The binder covers a patch of an MmcQ/YjbR family DNA-binding protein from Acidobacteriaceae where loops and strands present aromatic and aliphatic side chains, bordered by lysines and arginine. The starting design is a helical minibinder of 82 residues. All structures and verdicts on binding here come from computation, and none has been tested by experiment.

Target: MDAERARAFLLKMPHVVETLQWGNNLVFWVGDKAIGGKMFVLIDLDRGDKAIVSYAAGPERYGELLELDGLIPAPYMARIFWVAAGHWGAHKDSDWERELTAAYELTMRKLPPKVVRVLALPAAERKRVVAAARKAAKAKR

Starting design: NEEEEEEEEEEELIDEFMEAVEEIFEALQKLEKEGKIDPNSPEFIKLRKEFSKYVKKFFKAKSPKESKKVIKKLRKLLKKLR

Folding the sequences together gives this model.
Amino acid sequence: MDAERARAFLLKMPHVVETLQWGNNLVFWVGDKAIGGKMFVLIDLDRGDKAIVSYAAGPERYGELLELDGLIPAPYMARIFWVAAGHWGAHKDSDWERELTAAYELTMRKLPPKVVRVLALPAAERKRVVAAARKAAKAKR
Amino acid sequence: NEEEEEEEEEEELIDEFMEAVEEIFEALQKLEKEGKIDPNSPEFIKLRKEFSKYVKKFFKAKSPKESKKVIKKLRKLLKKLR
Repeated sequence: MDAERARAFLLKMPHVVETLQWGNNLVFWVGDKAIGGKMFVLIDLDRGDKAIVSYAAGPERYGELLELDGLIPAPYMARIFWVAAGHWGAHKDSDWERELTAAYELTMRKLPPKVVRVLALPAAERKRVVAAARKAAKAKR
Repeated sequence: NEEEEEEEEEEELIDEFMEAVEEIFEALQKLEKEGKIDPNSPEFIKLRKEFSKYVKKFFKAKSPKESKKVIKKLRKLLKKLR
């Protein structure tokens, strides 16, 4: 696994949106950020010494995952039960796909009801709502 | 339950922090693009150091109260840039 393959995998899941934040950090959201979607994966393209990828583990799996070699509390997100890996070899490719999918599913279940309603709209209506939210967010900056 | 409420509060604090950080980063980029600040000037370097200081303080915070204080300082920094 690597950053490009993980990105490609993540973007295939429904309603996943990528942003670039804090310089070279790829951040993946379930639901667009502008409508209140939630982060579930962060890839540090500058490759910090401690963590290159972080993901939502959740309170039930957090401790179990930290027992694995190559997994640590996420540097900034441990407060909300994220774990991180310092290298892609911490998991096999199929284990990465399973872990990233679990992070997606956990995050989908936590979405606010108003976000869920937007995601349930027909595609054309959803795109208009998201575009309007992005425009409104840009105007406030 | 209490654990879910605490988790939701921490997530809200992280969301507020990240929004403030992103807005500051964008404000600095805008100033650079408009030629209002030189990226190599002592002024710009000082602003980035102040920003980095508050980011580090947020992740060292041990309570929601400390976290909120840091977010407030980040919001003050943002006002100086706008």

The binder's first helix lays Ile14, Met18, Val21 and Phe25 across a target surface that includes Trp22, Met39, Met77 and Ile80, while its glutamates pair with nearby positive charges. Each variant is built on, and compared with, the working design, meaning the best so far. Changed residues always belong to the binder.

## Variant 1: Position 7

Glu7, which forms a salt bridge with the target's Lys110, changes to Pro. Predicted affinity holds steady. Proline makes no lasting target contact, so this bridge appears dispensable. The starting design stays in place.

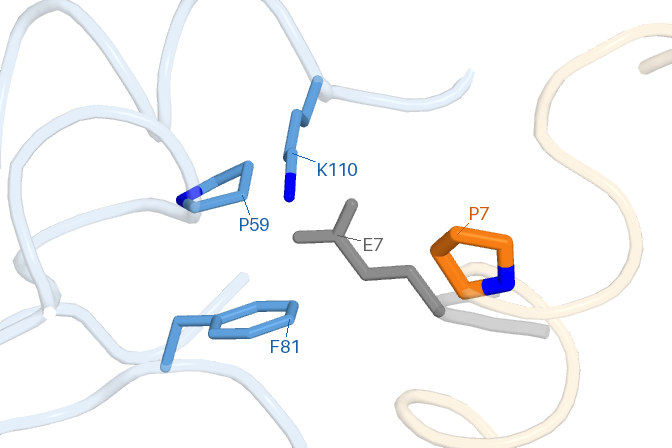
Glu7 to Pro near target Phe81 and Lys110, with the old side chain gray, the new one orange and target residues blue. Here and below, any dashes link polar atoms that lie close in one sampled model; the text counts only contacts that most of the models share.

## Variant 2: Position 10

Changing Glu10 to Arg replaces the partner of the target's Arg79 in a salt bridge. This is predicted to diminish binding, and no reliable bound arrangement emerges. An attraction has probably become a repulsion between two arginines.

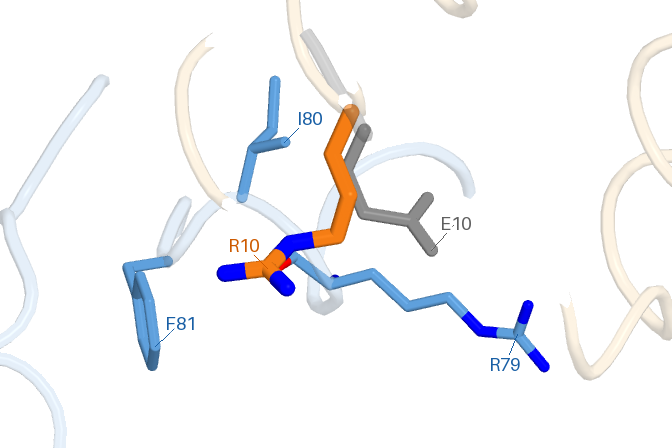
Glu10 to Arg beside target Arg79, Ile80 and Phe81.

## Variant 3: Position 82

The binder's last residue rests against the target's Arg141, and the change is Arg82 to Glu. The modelled interface is about as good as before. Despite its complementary charge, the glutamate finds no steady partner, while binder Val55 picks up target Tyr76. The change is not kept.

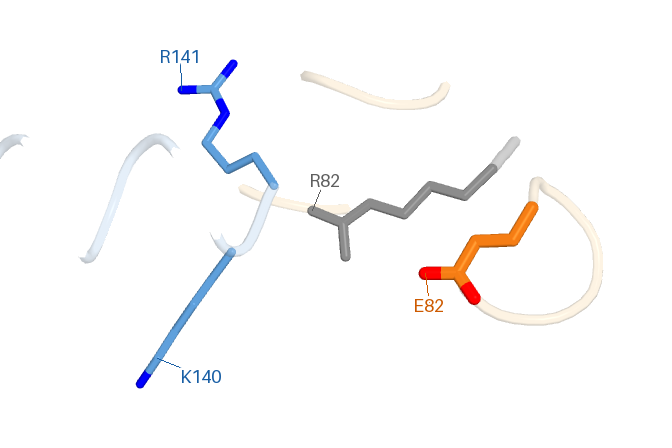
Arg82 to Glu near target Lys140 and Arg141.

## Variant 4: Positions 11, 25 and 26

This variant combines Glu11 to Gln, Phe25 to Leu and Glu26 to Trp. On the target, Glu11 touches Ile80 and pairs with Lys110, Phe25 lies against Trp22 and Gly23, and Glu26 pairs with Arg141. Predicted affinity falls, and the binder cannot be placed with confidence. Losing two charges and an aromatic ring could all contribute.

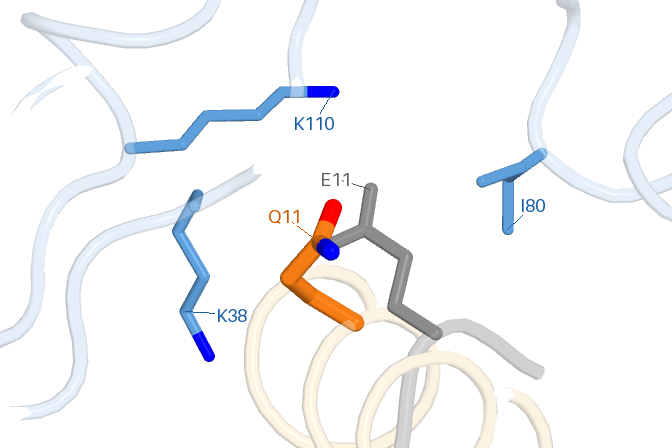
Glu11 to Gln among target Lys38, Ile80 and Lys110.

## Variant 5: Position 21

Val21, in contact with the target's Trp22, changes to Tyr. Predicted binding is essentially unchanged. The larger ring meets the same tryptophan and finds no other partner, so valine stays.

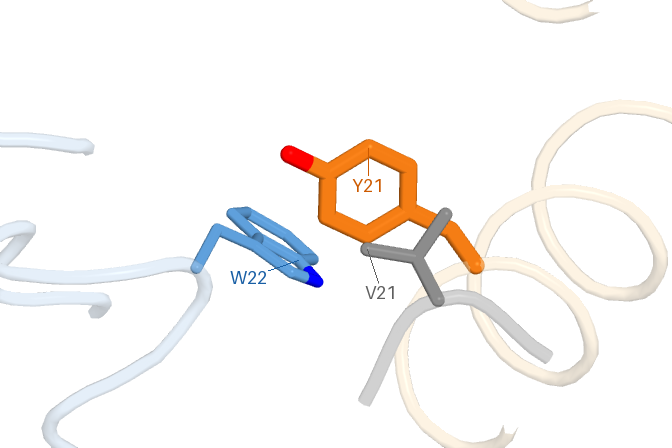
Val21 to Tyr beside target Trp22.

## Variant 6: Positions 11, 23 and 67

The changes are Glu11 to Lys, Glu23 to Ala and Ser67 to Arg. Glu11 pairs with target Lys110, Glu23 has no regular partner, and Ser67 hydrogen-bonds to target Arg79. The variant is expected to be a weaker binder, and its placement is uncertain. Two new positive charges facing positive target residues are a plausible cause.

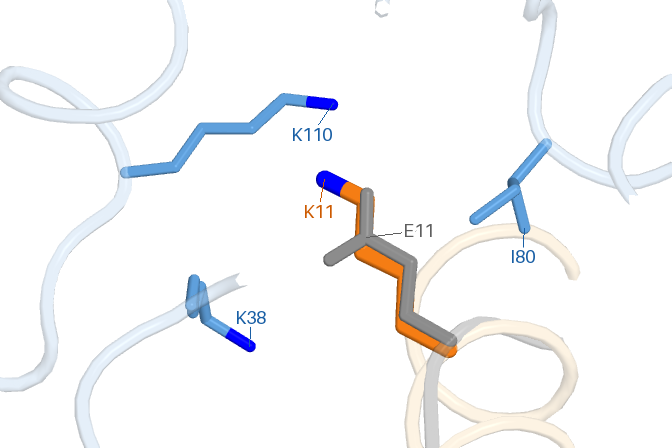
Glu11 to Lys near target Lys38, Ile80 and Lys110, with the variant laid onto the earlier design's pose.

## Variant 7: Positions 15, 26 and 55

Here Asp15 changes to Leu, Glu26 to Val and Val55 to Lys. Asp15 only grazes target Lys38 and Met39, Glu26 pairs with target Arg141, and Val55 has no steady contact. The modelled interface improves, making this the working design.

Leu15 packs against the target's Trp22 and Met39, Val26 loses contact, and Lys55 brushes Tyr76. Binder Phe17 and Met18 also reach that tyrosine, while binder Glu22 trades its bridge to target Lys33 for contact with Trp22. A hydrophobic side chain replacing a charge beside nonpolar surface is a likely benefit, though Leu15 is never tested alone.

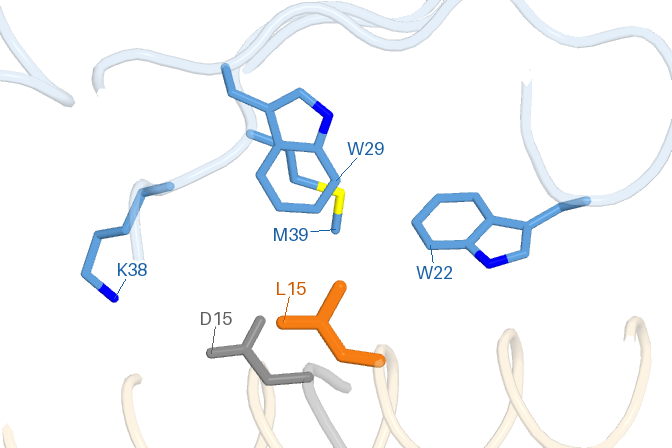
Asp15 to Leu among target Trp22, Trp29, Lys38 and Met39.

## Variant 8: Positions 10, 18 and 67

Glu10 to Tyr, Met18 to Ile and Ser67 to Gln come together. Glu10 and Ser67 both engage the target's Arg79, and Met18 touches its Trp22 and Tyr76. Predicted affinity drops. Ile18 keeps both aromatic neighbors, but Tyr10 lies against Arg79 and Ile80 without a salt bridge, and Gln67 scarcely reaches Arg79. The loss of polar bonds to this arginine may be responsible.

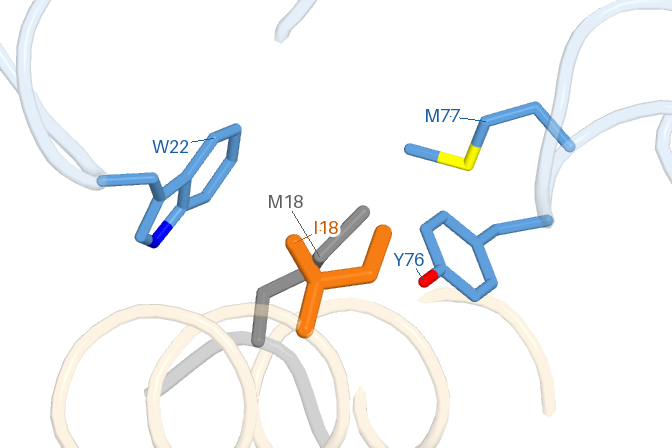
Met18 to Ile beside target Trp22, Tyr76 and Met77.

## Variant 9: Positions 7, 14 and 58

Glu7 changes to Asp, Ile14 to Phe and Phe58 to Leu. On the target, Glu7 contacts Ile80 and Lys110, Ile14 sits on Met77 and Ile80, and Phe58 skims Tyr76 and Arg79. The modelled interface deteriorates.

Asp7 touches target Phe81 instead, and Leu58 makes little contact. Phe14 spreads over target Trp22, Met39, Tyr76 and Met77, while binder Met18 loses Tyr76. The ring may crowd its neighbor, although the other changes could also matter.

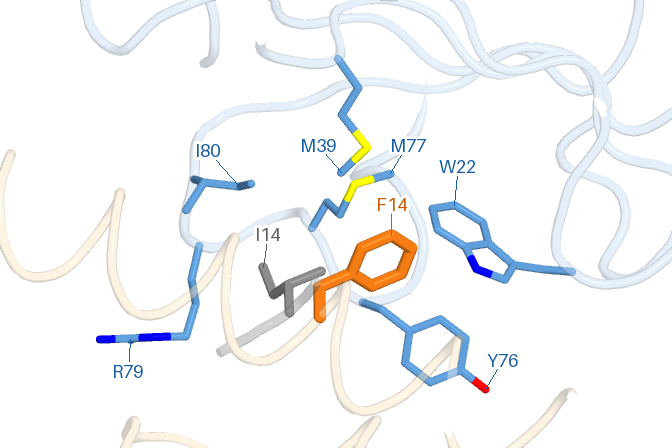
Ile14 to Phe amid target Trp22, Met39, Tyr76, Met77 and Ile80.

## Variant 10: Position 22

Binder Glu22, which leans on the target's Trp22, changes to Val. A weaker binder is expected. Valine still touches the tryptophan, so the contacts offer no clear explanation. A longer polar side chain may suit this spot, and valine is also less favorable in a helix.

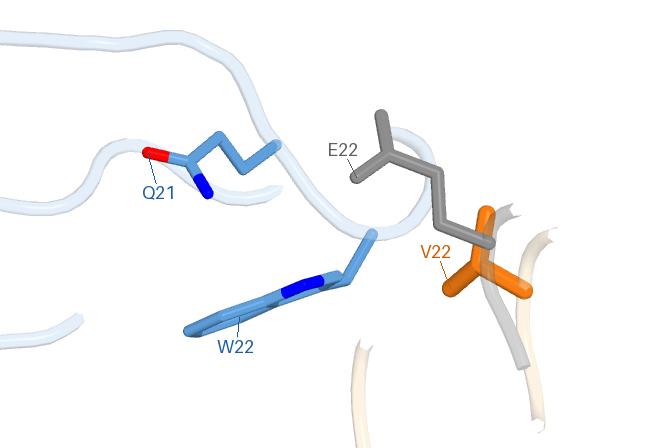
Glu22 to Val beside target Gln21 and Trp22.

## Variant 11: Position 11

Glu11 now pairs with the target's Lys38 and touches its Ile80. Changed alone, Glu11 to Lys is predicted to diminish binding. The lysine keeps the Ile80 contact but loses the bridge and sits near target Lys110, which points to charge as the problem.

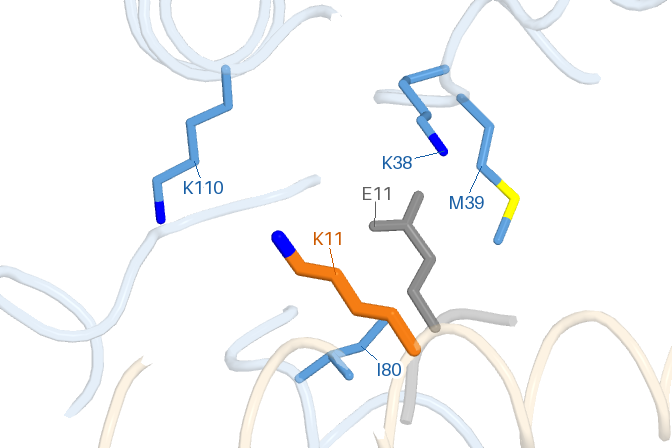
Glu11 to Lys among target Lys38, Met39, Ile80 and Lys110.

## Variant 12: Positions 11, 17 and 63

The changes are Glu11 to Arg, Phe17 to Tyr and Ser63 to Ala. Their old target contacts are Lys38 and Ile80, Tyr76, and a light touch on Arg79, respectively. Predicted affinity falls. Tyr17 retains its partner and Ala63 has none, while Arg11 brings positive charge close to target Lys38. Repulsion would fit the previous variant too.

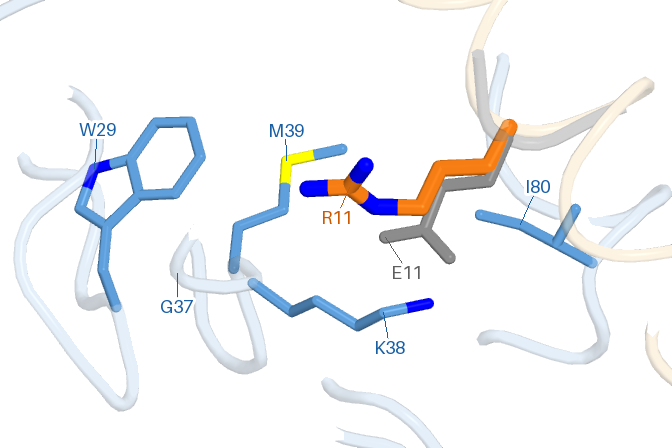
Glu11 to Arg near target Lys38, Met39 and Ile80.

## Variant 13: Position 18

Met18, lying against the target's Trp22 and Tyr76, changes to Phe. Predicted affinity rises sharply, and this becomes the working design. Phe18 keeps both contacts and adds target Met77. A rigid, flat ring probably fills this aromatic site better than flexible methionine or the branched isoleucine tried earlier.

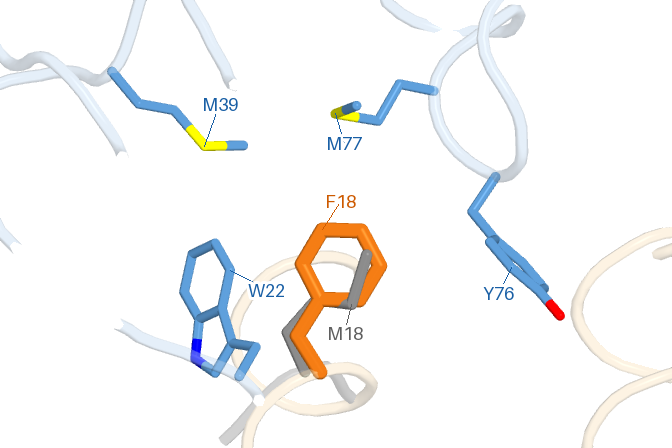
Met18 to Phe among target Trp22, Met39, Tyr76 and Met77.

## Variant 14: Positions 8, 14 and 19

This variant joins Glu8 to Tyr, Ile14 to Val and Glu19 to Ile. Glu8 has no steady partner, Ile14 rests on target Met77 and Ile80, and Glu19 bonds with target Trp22 and Lys33. The modelled interface deteriorates greatly.

The binder shifts, with Tyr8 settling on target Lys38 and Pro112, and Leu15 leaving target Trp22. Val14 keeps its partners, while Ile19 touches the tryptophan but makes neither polar bond. Those lost bonds or the new tyrosine contacts may underlie the shift.

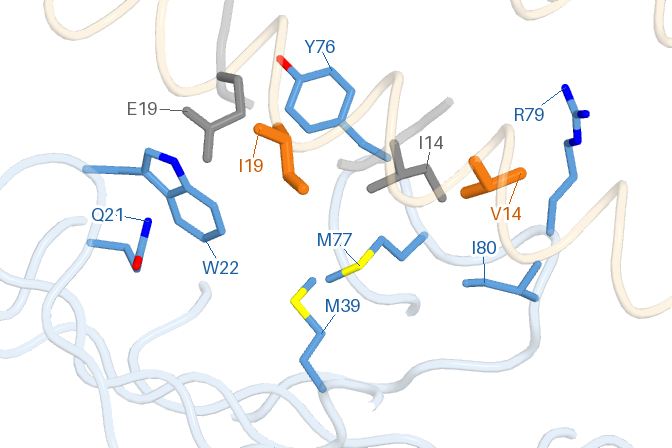
Ile14 to Val and Glu19 to Ile, with target Trp22, Met39, Tyr76, Met77 and Ile80.

## Variant 15: Positions 14, 59 and 63

Ile14 to Val is combined with Phe59 to Asn and Ser63 to Asn. On the target, Ile14 contacts Met77 and Ile80, Phe59 covers Pro75 and Tyr76, and Ser63 grazes Arg79. The combination is predicted to boost binding and becomes the working design.

Val14 holds the same contacts, and Asn63 remains marginal. Asn59 touches target Tyr76 and hydrogen-bonds to its backbone, while binder Glu11 regains target Lys110. The new hydrogen bond may help, though its effect is not isolated. Val14 alone seems unlikely to explain the previous variant's decline.

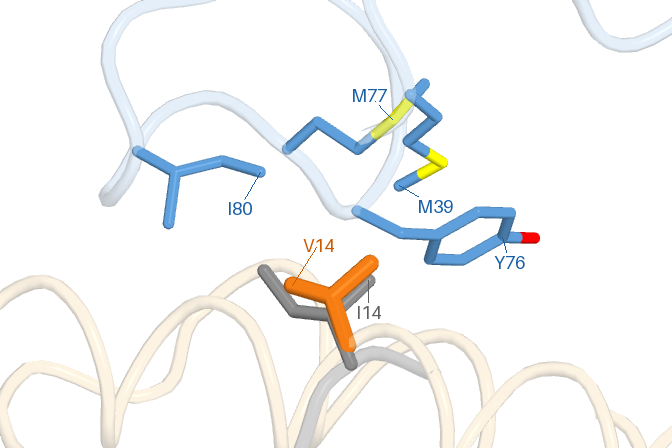
Ile14 to Val beside target Met39, Tyr76, Met77 and Ile80.

## Variant 16: Position 22

Binder Glu22 now touches the target's Trp22 and hydrogen-bonds to its backbone. With Glu22 to Gln, predicted affinity stays level. Glutamine keeps the packing and bonds to the backbone of target Gly23 instead, suggesting that length and polarity matter more than charge. Glutamate is retained.

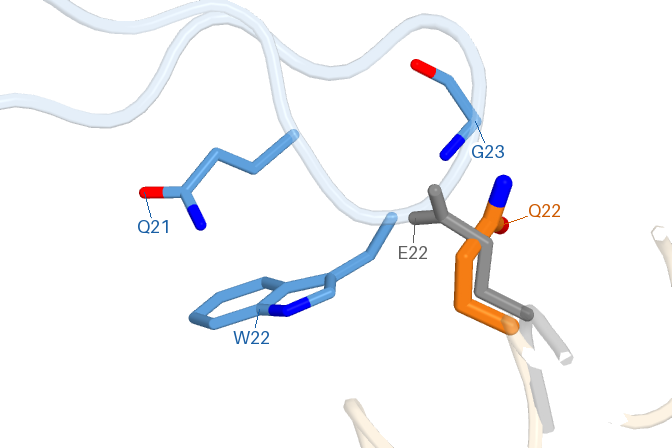
Glu22 to Gln beside target Gln21, Trp22 and Gly23.

## What this target wants

The best design is variant 15, with a confidently modelled interface and far higher predicted affinity than the start. It carries Val14, Leu15, Phe18, Val26, Lys55, Asn59 and Asn63.

Final design: NEEEEEEEEEEELVLEFFEAVEEIFVALQKLEKEGKIDPNSPEFIKLRKEFSKYKKKFNKAKNPKESKKVIKKLRKLLKKLR

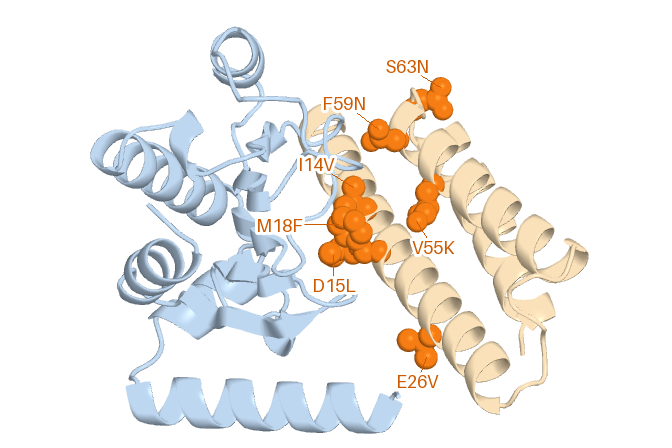
The final complex, with the target pale blue, the binder pale orange and side chains that differ from the start as orange spheres.

The predictions favor a hydrophobic center on the binder's first helix. Phe18, against the target's Trp22, Tyr76 and Met77, has the clearest support. Around it sit Leu15 on target Trp22 and Met39, Phe17 on Tyr76, and a modest aliphatic residue at position 14 on Met77 and Ile80.

At the rim, they favor binder glutamates facing positive target residues: Glu10 to Arg79, Glu11 to Lys38 and Lys110, and, less directly tested, Glu19 to Lys33. Binder position 22 suits Glu or Gln, and Asn59 offers a hydrogen bond to the target's Tyr76 backbone. The predictions argue against positive charge at binder positions 10 and 11, valine at 22 and, more tentatively, a bulky ring at 14.